# Side-chain preferences at an antibody interface with the SRK1 SH2 domain

## The starting interface

The starting design was an antibody Fv that sat across strands and loops of the SH2 domain of tyrosine-protein kinase SRK1 from Spongilla lacustris. All structures, and every gain or loss in binding, were computational predictions untested by experiment.

Target sequence: WFLGKIKRVEAEKMLNQSFNQVGSFLIRDSETTPGDFSLSVKDQDRVRHYRVRRLEDGSLFVTRRSTFQILHELVDHYKIETDGLCCKLLYPC

Starting design: VH: QVQLVESGPGRVKPSQTLSLTCTVSGDSLSDSDYYLNWIRQPAGKELEWIGRIATSGSTKYNPSLKSRVTISVDRSKNEFSLTLNSVTAADTAVYFCGREDFDTWHIYWGQGTLVTVSS VL: AIQMTQSPSTLSASVGDRVTITCRASQDVYIFVAWYQQKPGKAPKLLIYDASKLQSGVPTRFSGSGSGTEFTLTISSLQPDDFASYYCQQDGGTTTFGRGTKVEIK

In silico complex, binder last:
């Protein structure tokens, strides 16, 4: 699910392919902030993009209610709990 | 400028259902990602968090109220709703809705509305 | 659920006094504690977030400190406008508030 340096438009094109379902997702590098990421998720009507930000201690979060040490933990959490996202992370792109 | 306004009946009879609406202005729920919290405070008593709903529809409830509470969102109306079943006098309180953005977890509160449970 | 133990429940003070209010979390919450001021008939107002960061427009006499399980709100020189109730809040899965501290005129 980690695709590195792909742009938002490329992520949307990939996730909008007809074989991708609601809950198809990828993580990519932030275009603007080194060390940050973007989470792109296919929703019913569009691809949604969430910024993965860092706290001062290096912890990662999408919402400040849940923080993680590494991206793998973040992904595992949102596979189980929606917790504010449009849907669970079901299908790695 | 985003504003939150609570509305609903000021009085509810015991054993009935309390229903409140939080109306959001200045923002579209279809294009926004945040939490809406419901919190209540009986006169002269502690704040009690009831639960929250994300604009996406995902919910979390206070375990002590979970069996009686439902929170929902209607994106077409820019509205959030609170339903509390089987009310008693102990449910008399000021009810607040409060917005919490994803990048800040602290709450921006509405003005509150008093609900009295009485015969 | 994480419990927040707030003390004291009531505090009598005079204008100009240094006031300290304490909150203890039942589990490690890192720095994710907020402090609110509430006056009668009004909604709570945010003072401090992330344990120590001052909200915009809040007077600098308010300060916060702590991490892990112990947190304090300090008012360095109490003003007449500061007689109110104060609440801590934490954000661990579910939202919980301290029981509040009422600051009264001595």
């Amino acid at each position: 699910w980690f695709l590195g340096k792909i742009k938002r438009v490329e992520a949307e094109k990939m996730l909008n392919q007809s074989f991708n379902q609601v809950g198809s997702f990828l993580i990519r590098d932030s275009e603007t902030t080194p060390g940050d990421f973007s989470l792109s998720v296919k929703d019913q009507d569009r691809v949604r993009h969430y910024r993965v930000r860092r706290l001062e201690d290096g912890s990662l979060f999408v919402t400040r209610r849940s923080t993680f040490q590494i991206l793998h933990e973040l992904v595992d959490h949102y596979k189980i709990e929606t917790d504010g996202l449009c849907c669970k992370l079901l299908y790695p792109c | 400028q985003v504003q939150l306004v609570e509305s609903g009946p000021g009085r509810v009879k015991p054993s009935q259902t309390l229903s409140l609406t939080c109306t959001v202005s200045g923002d579209s729920l279809s294009d926004s990602d945040y939490y809406l919290n419901w919190i209540r405070q009986p006169a002269g008593k502690e704040l009690e968090w009831i639960g929250r709903i994300a604009t996406s529809g995902s919910t979390k409830y206070n375990p002590s109220l979970k069996s009686r509470v439902t929170i929902s969102v209607d994106r077409s109306k820019n509205e959030f709703s609170l339903t509390l079943n089987s009310v008693t006098a102990a449910d008399t309180a000021v009810y607040f809705c409060g917005r919490e953005d994803f990048d800040t977890w602290h709450i921006y509160w509405g003005q509150g509305t008093l609900v009295t449970v009485s015969s | 659920a994480i419990q927040m133990t707030q003390s004291p429940s009531t505090l009598s003070a005079s204008v100009g006094d240094r006031v300290t209010i304490t909150c203890r979390a039942s589990q490690d919450v890192y720095i994710f504690v907020a402090w609110y001021q509430q006056k009668p008939g009004k909604a709570p107002k945010l003072l401090i977030y992330d344990a120590s960061k001052l909200q915009s427009g809040v007077p600098t006499r308010f300060s916060g400190s702590g991490s892990g399980t112990e947190f304090t709100l300090t008012i360095s020189s109490l003003q007449p406008d500061d007689f109110a109730s104060y609440y801590c809040q934490q954000d661990g899965g579910t939202t919980t508030f301290g029981r509040g501290t009422k600051v009264e005129i001595k």

HC and LC mark the antibody's heavy and light chains, and unprefixed residues belong to the target. Numbering is sequential along each chain and follows no antibody scheme.

At the centre, HC F102 rested against target Y50, T63 and G84, while HC Y35, HC S56 and HC S58 hydrogen-bonded to the backbone of the D83–L85 loop. Acidic side chains paired with target arginines: HC D31 with R46, HC D103 with R53, LC D50 with R64, and both HC E100 and LC D91 with R65.

## CDR-L3 and the centre of the site

The first variant, LC G92H in CDR-L3, improved the modelled interface. Glycine had made no persistent contact, whereas histidine hydrogen-bonded to the R64 backbone and lay against S66 and T67, probably filling unused space beside this polar loop. Although LC T95 lost its hydrogen bond to R65, the variant became the running best.

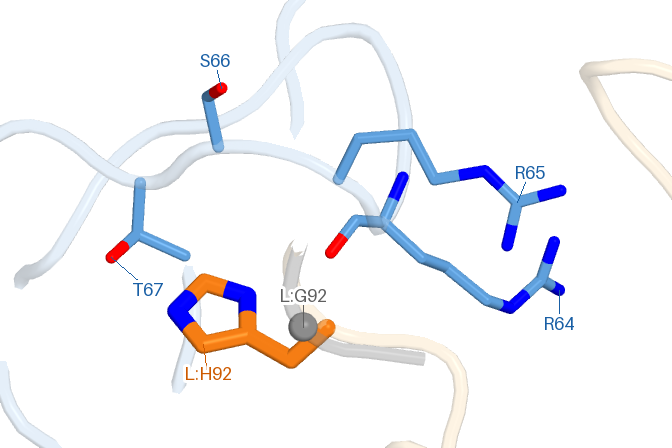
LC G92H beside target R64, R65, S66 and T67, with the old side chain in gray (overlaid on the new pose), the new one in orange and target residues in blue. Here and below, any dashes link polar atoms that lie close in one sampled model; the text counts only contacts that most of the models share.

With HC D31Y + HC A54I + HC F102Y, the modelled interface deteriorated sharply. The original residues had, respectively, grazed R46 and R48, touched G84, and covered T63, G84 and L85. The variant could not be placed reliably, so crowding by the larger side chains remained only a possibility.

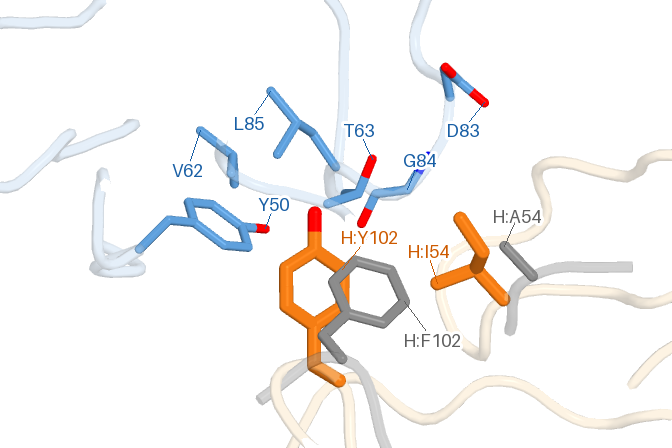
HC F102Y and HC A54I with target Y50, T63, G84 and L85.

HC Y35S + HC F102I + LC D50L made the modelled interface deteriorate. It removed the tyrosine that had engaged T63, R65 and D83, the central phenyl ring, and a negative charge near R64. No dependable pose emerged, and these losses could not be separated.

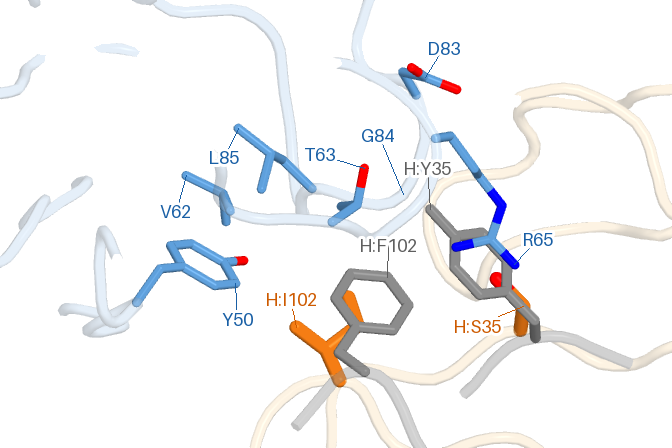
HC F102I and HC Y35S with target Y50, T63, R65, D83 and G84.

A large deterioration of the modelled interface followed HC R52K + HC F102W + LC H92L. HC R52 had formed a salt bridge with D83, HC F102 had covered T63, G84 and L85, and LC H92 had bonded to the R64 backbone. Tryptophan needs more room and leucine's side chain cannot hydrogen-bond, but the pose was too uncertain to assign a cause.

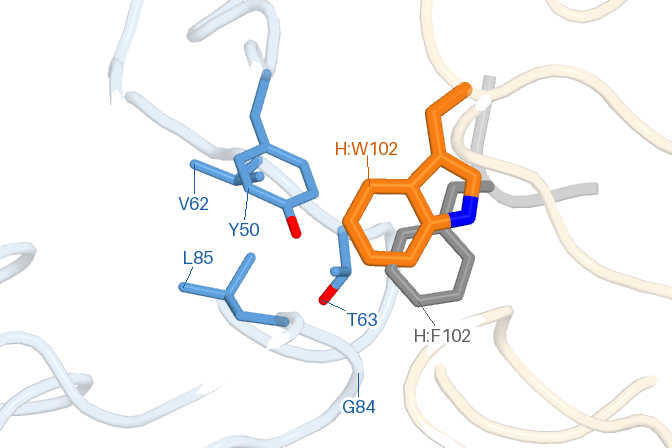
HC F102W with target Y50, V62, T63, G84 and L85.

When LC H92F was made alone, the modelled interface deteriorated. Phenylalanine lay against R65 and S66 but lacked the hydrogen bond to R64, and neighbouring LC Y30 and LC G93 also lost hydrogen bonds. This suggested that histidine's ring nitrogens mattered as well as its shape.

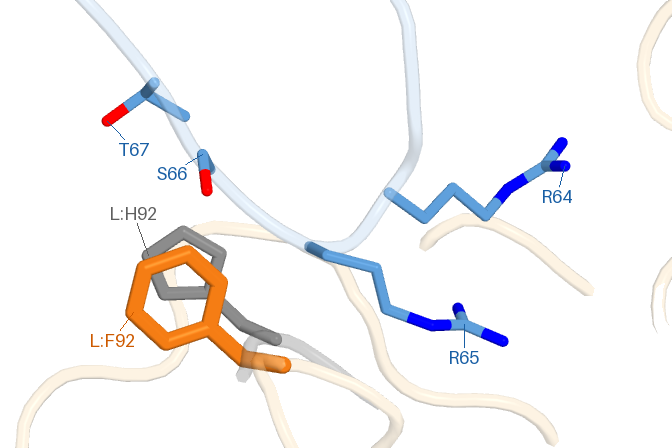
LC H92F with target R64, R65, S66 and T67.

Under HC F102T, in CDR-H3, the modelled interface deteriorated severely, and no trustworthy pose remained. A short, polar threonine presumably could not replace a broad ring lying over T63, L85 and the flat backbone at G84.

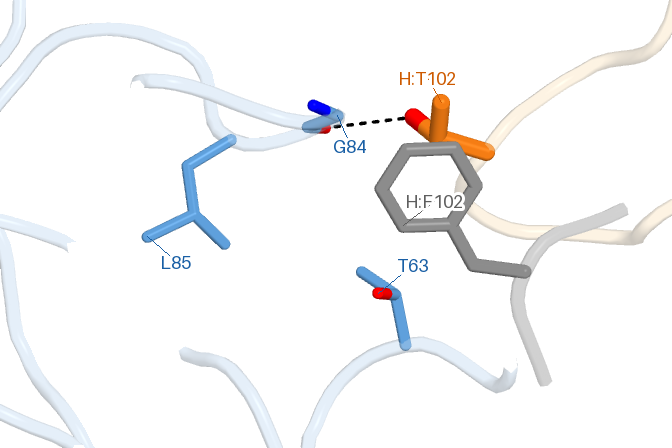
HC F102T with target T63, G84 and L85.

LC H92Q caused a steep deterioration of the modelled interface and left the antibody's placement unresolved. Glutamine can hydrogen-bond, so polarity alone was apparently insufficient. Histidine may have suited R64, S66 and T67 because it holds its polar atoms in a compact, rigid ring.

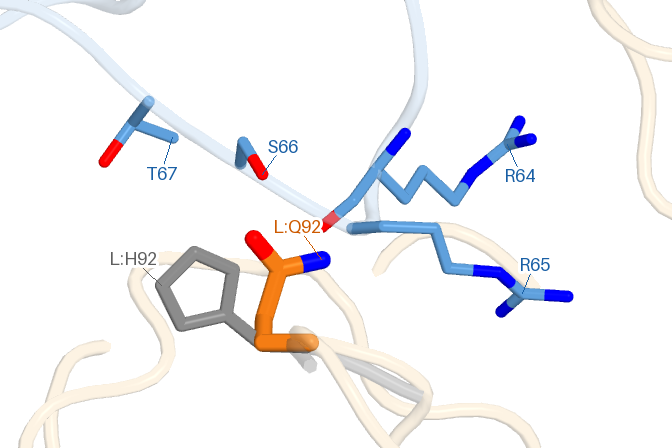
LC H92Q, overlaid on the earlier design's pose, with target R64, R65, S66 and T67.

## The CDR-L1 edge and the surroundings of R64 and R65

With LC Y30K, in CDR-L1, the modelled interface improved. Tyrosine had touched L55 and hydrogen-bonded to T67. Lysine kept the L55 contact and formed a salt bridge with D57, its hydrocarbon stem and charged tip plausibly suiting a leucine beside an acid. The change joined LC G92H in the running best.

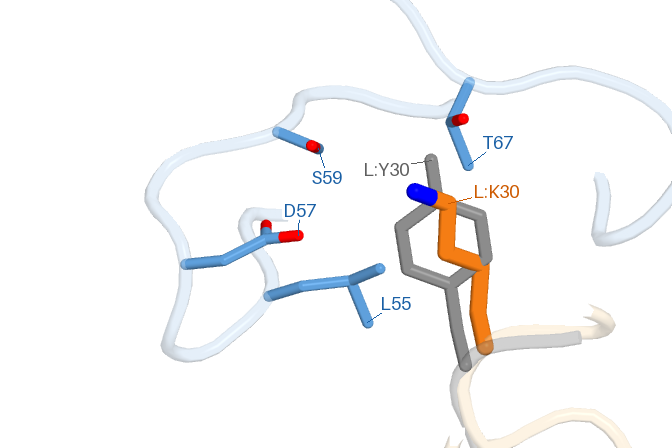
LC Y30K with target L55, D57, S59 and T67.

The CDR-H3 change HC E100Q led the modelled interface to deteriorate. Glutamate had formed salt bridges with R64 and R65, whereas glutamine only brushed R65, and LC K30 also lost its pairing with D57. Because the two side chains are similar in size, the missing charge was the likely cause.

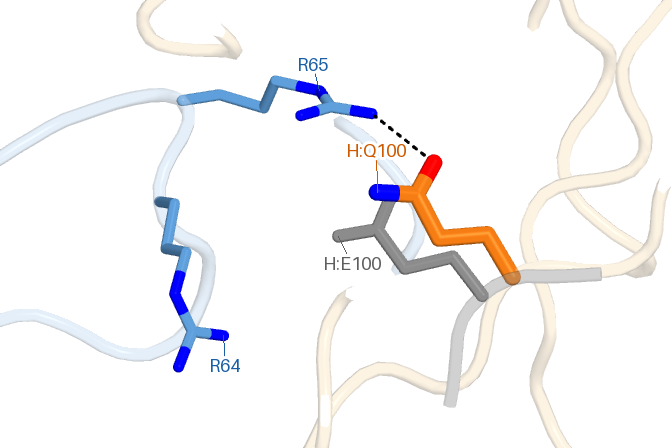
HC E100Q with target R64 and R65.

For HC S58N + HC F102V + LC F32W, the modelled interface deteriorated greatly. The serine had bonded to the G84 backbone, HC F102 had covered Y50, T63 and G84, and LC F32 had nestled among L55, F61, R64 and T67. Both aromatic contacts may have been disrupted, but no reliable pose was available to show it.

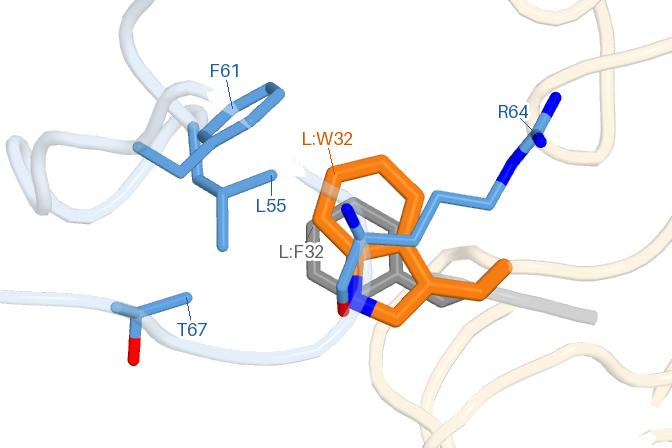
LC F32W with target L55, F61, R64 and T67.

HC R52K, now alone in CDR-H2, produced a deterioration in the modelled interface. Arginine had packed against R65 despite their like charges, as flat guanidinium groups can. Lysine remained near R65 without that packing, and HC E100 lost its salt bridge to R65. The change probably kept the repulsion while removing what had offset it.

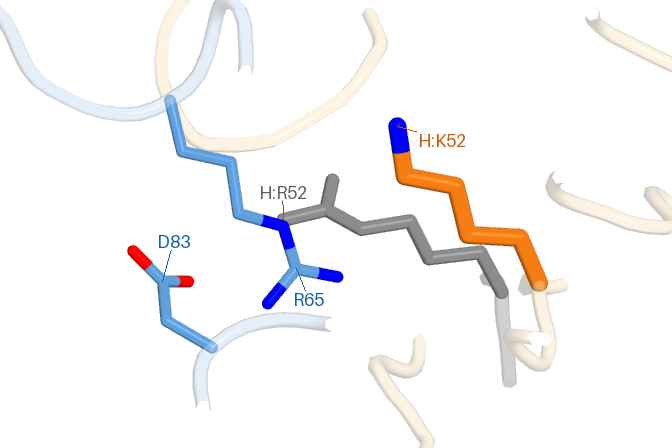
HC R52K with target R65 and D83.

## Along the T82–C86 loop

The variant HC S58T + HC W105G + LC T95D improved the modelled interface. Threonine gave up serine's bond to G84 and only skimmed T82 and G84, glycine lost most of tryptophan's contact with R64, and LC position 95 made no lasting contact before or after. Elsewhere, HC D103 and HC T104 gained backbone hydrogen bonds to R64, and HC F102 reached L85, although HC Y35 withdrew from T63 and G84. Removing the tryptophan may have let CDR-H3 settle closer, but no change was tested alone. All three were carried forward.

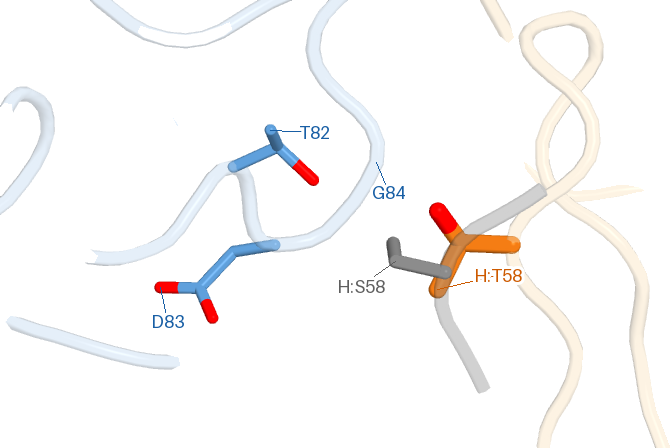
HC S58T with target T82, D83 and G84.

After HC S56I, in CDR-H2, the modelled interface deteriorated. Serine's hydrogen bonds to the backbone of G84 and L85 gave way to packing against C86. This exposed backbone appeared to prefer a small hydroxyl to a larger hydrophobic group.

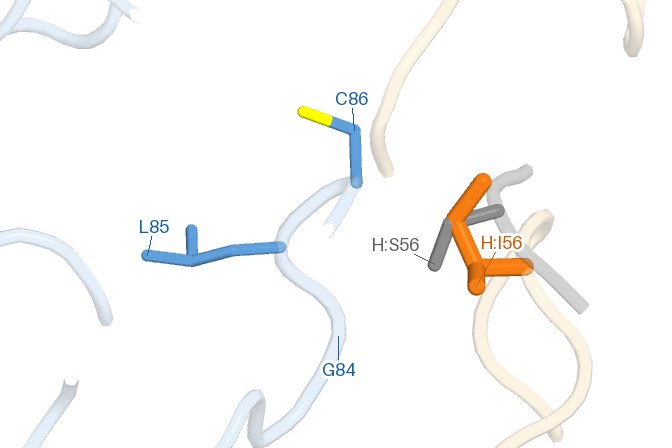
HC S56I with target G84, L85 and C86.

## R64 and the aromatic contacts

LC D91V, in CDR-L3, left the modelled interface essentially unchanged. Valine lost the salt bridge to R64 but still lay against it, and made a backbone hydrogen bond to R65. Gains elsewhere, such as a bond from HC T58 to T82, seemed to balance the losses. The running best kept its aspartate.

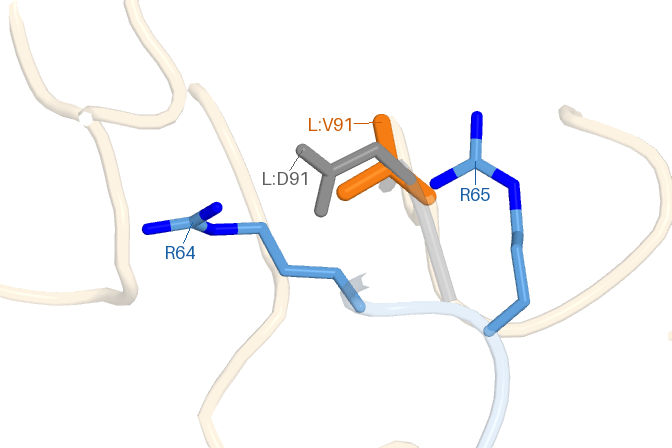
LC D91V with target R64 and R65.

With LC F32Y, in CDR-L1, the modelled interface deteriorated sharply. The ring still met L55 and R64 but no longer F61 or T67, and CDR-H1 lost bonds to R46, R48 and Y50. The added hydroxyl may have fitted poorly in this snug site and shifted the whole antibody.

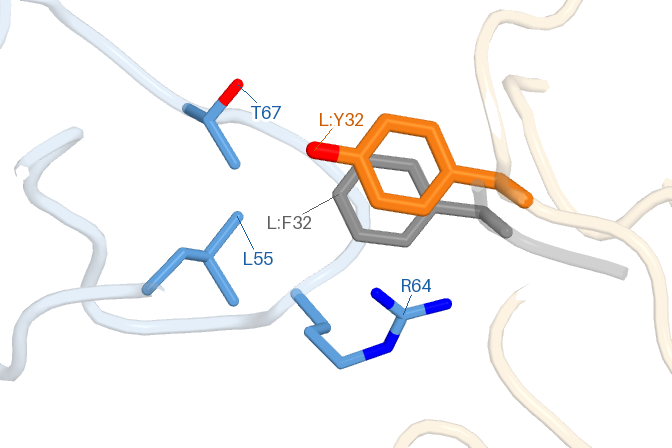
LC F32Y with target L55, R64 and T67, the old binder overlaid on the new pose.

HC S32G + HC F102L + LC Q55F brought a deterioration of the modelled interface. HC position 32 stayed at the fringe of R48, and LC position 55 had no stable target contact in either form. Leucine retained Y50, T63 and G84 but missed L85, while HC A54 and HC S56 lost contacts with G84. Reduced central coverage was a plausible cause, though not an isolated one.

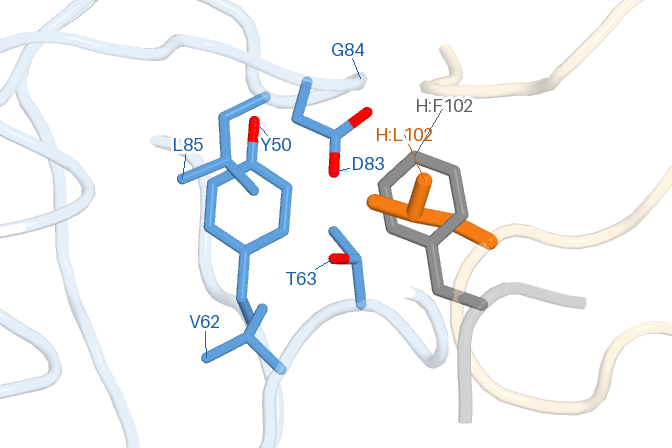
HC F102L with target Y50, T63, G84 and L85.

## The interface as a whole

The overall best design carried LC G92H + LC Y30K + HC S58T + HC W105G + LC T95D. Its modelled interface was greatly improved over the start, although predicted with only moderate confidence.

Final design: VH: QVQLVESGPGRVKPSQTLSLTCTVSGDSLSDSDYYLNWIRQPAGKELEWIGRIATSGTTKYNPSLKSRVTISVDRSKNEFSLTLNSVTAADTAVYFCGREDFDTGHIYWGQGTLVTVSS VL: AIQMTQSPSTLSASVGDRVTITCRASQDVKIFVAWYQQKPGKAPKLLIYDASKLQSGVPTRFSGSGSGTEFTLTISSLQPDDFASYYCQQDHGTDTFGRGTKVEIK

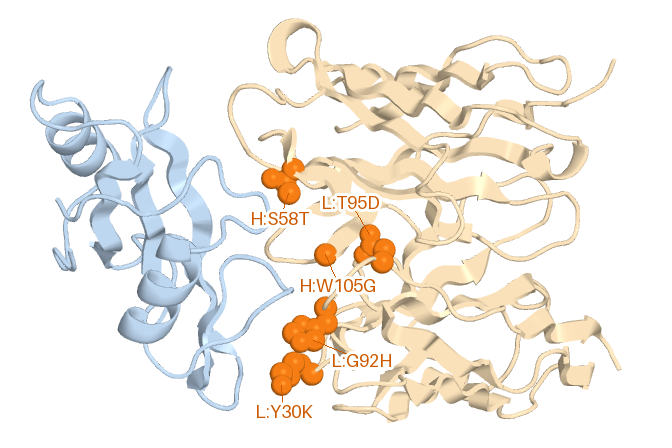
The final complex, with the target in pale blue, the binder in pale orange and side chains that differ from the start as orange spheres.

The predictions favored phenylalanine at two anchoring positions: HC F102 over Y50, T63, G84 and L85, and LC F32 among L55, F61, R64 and T67. Every variant replacing either fared worse, although only HC F102T and LC F32Y were tested alone. Exposed target backbone was best met by histidine at LC position 92 and serine at HC position 56. The target's arginines drew acidic partners in HC D31, HC D103 and LC D50, whereas the charge of LC D91 appeared dispensable.

LC K30, HC E100 and HC R52 were each preferred to the alternative tried, but their earlier salt bridges and packing did not persist in the final model, so their roles were less certain. Tryptophan at HC position 105 was not required, at least alongside the accompanying changes. Overall, the predictions favored keeping both phenyl rings unaltered, preserving the charge of HC E100, and avoiding hydrophobic replacements for HC S56 and LC H92.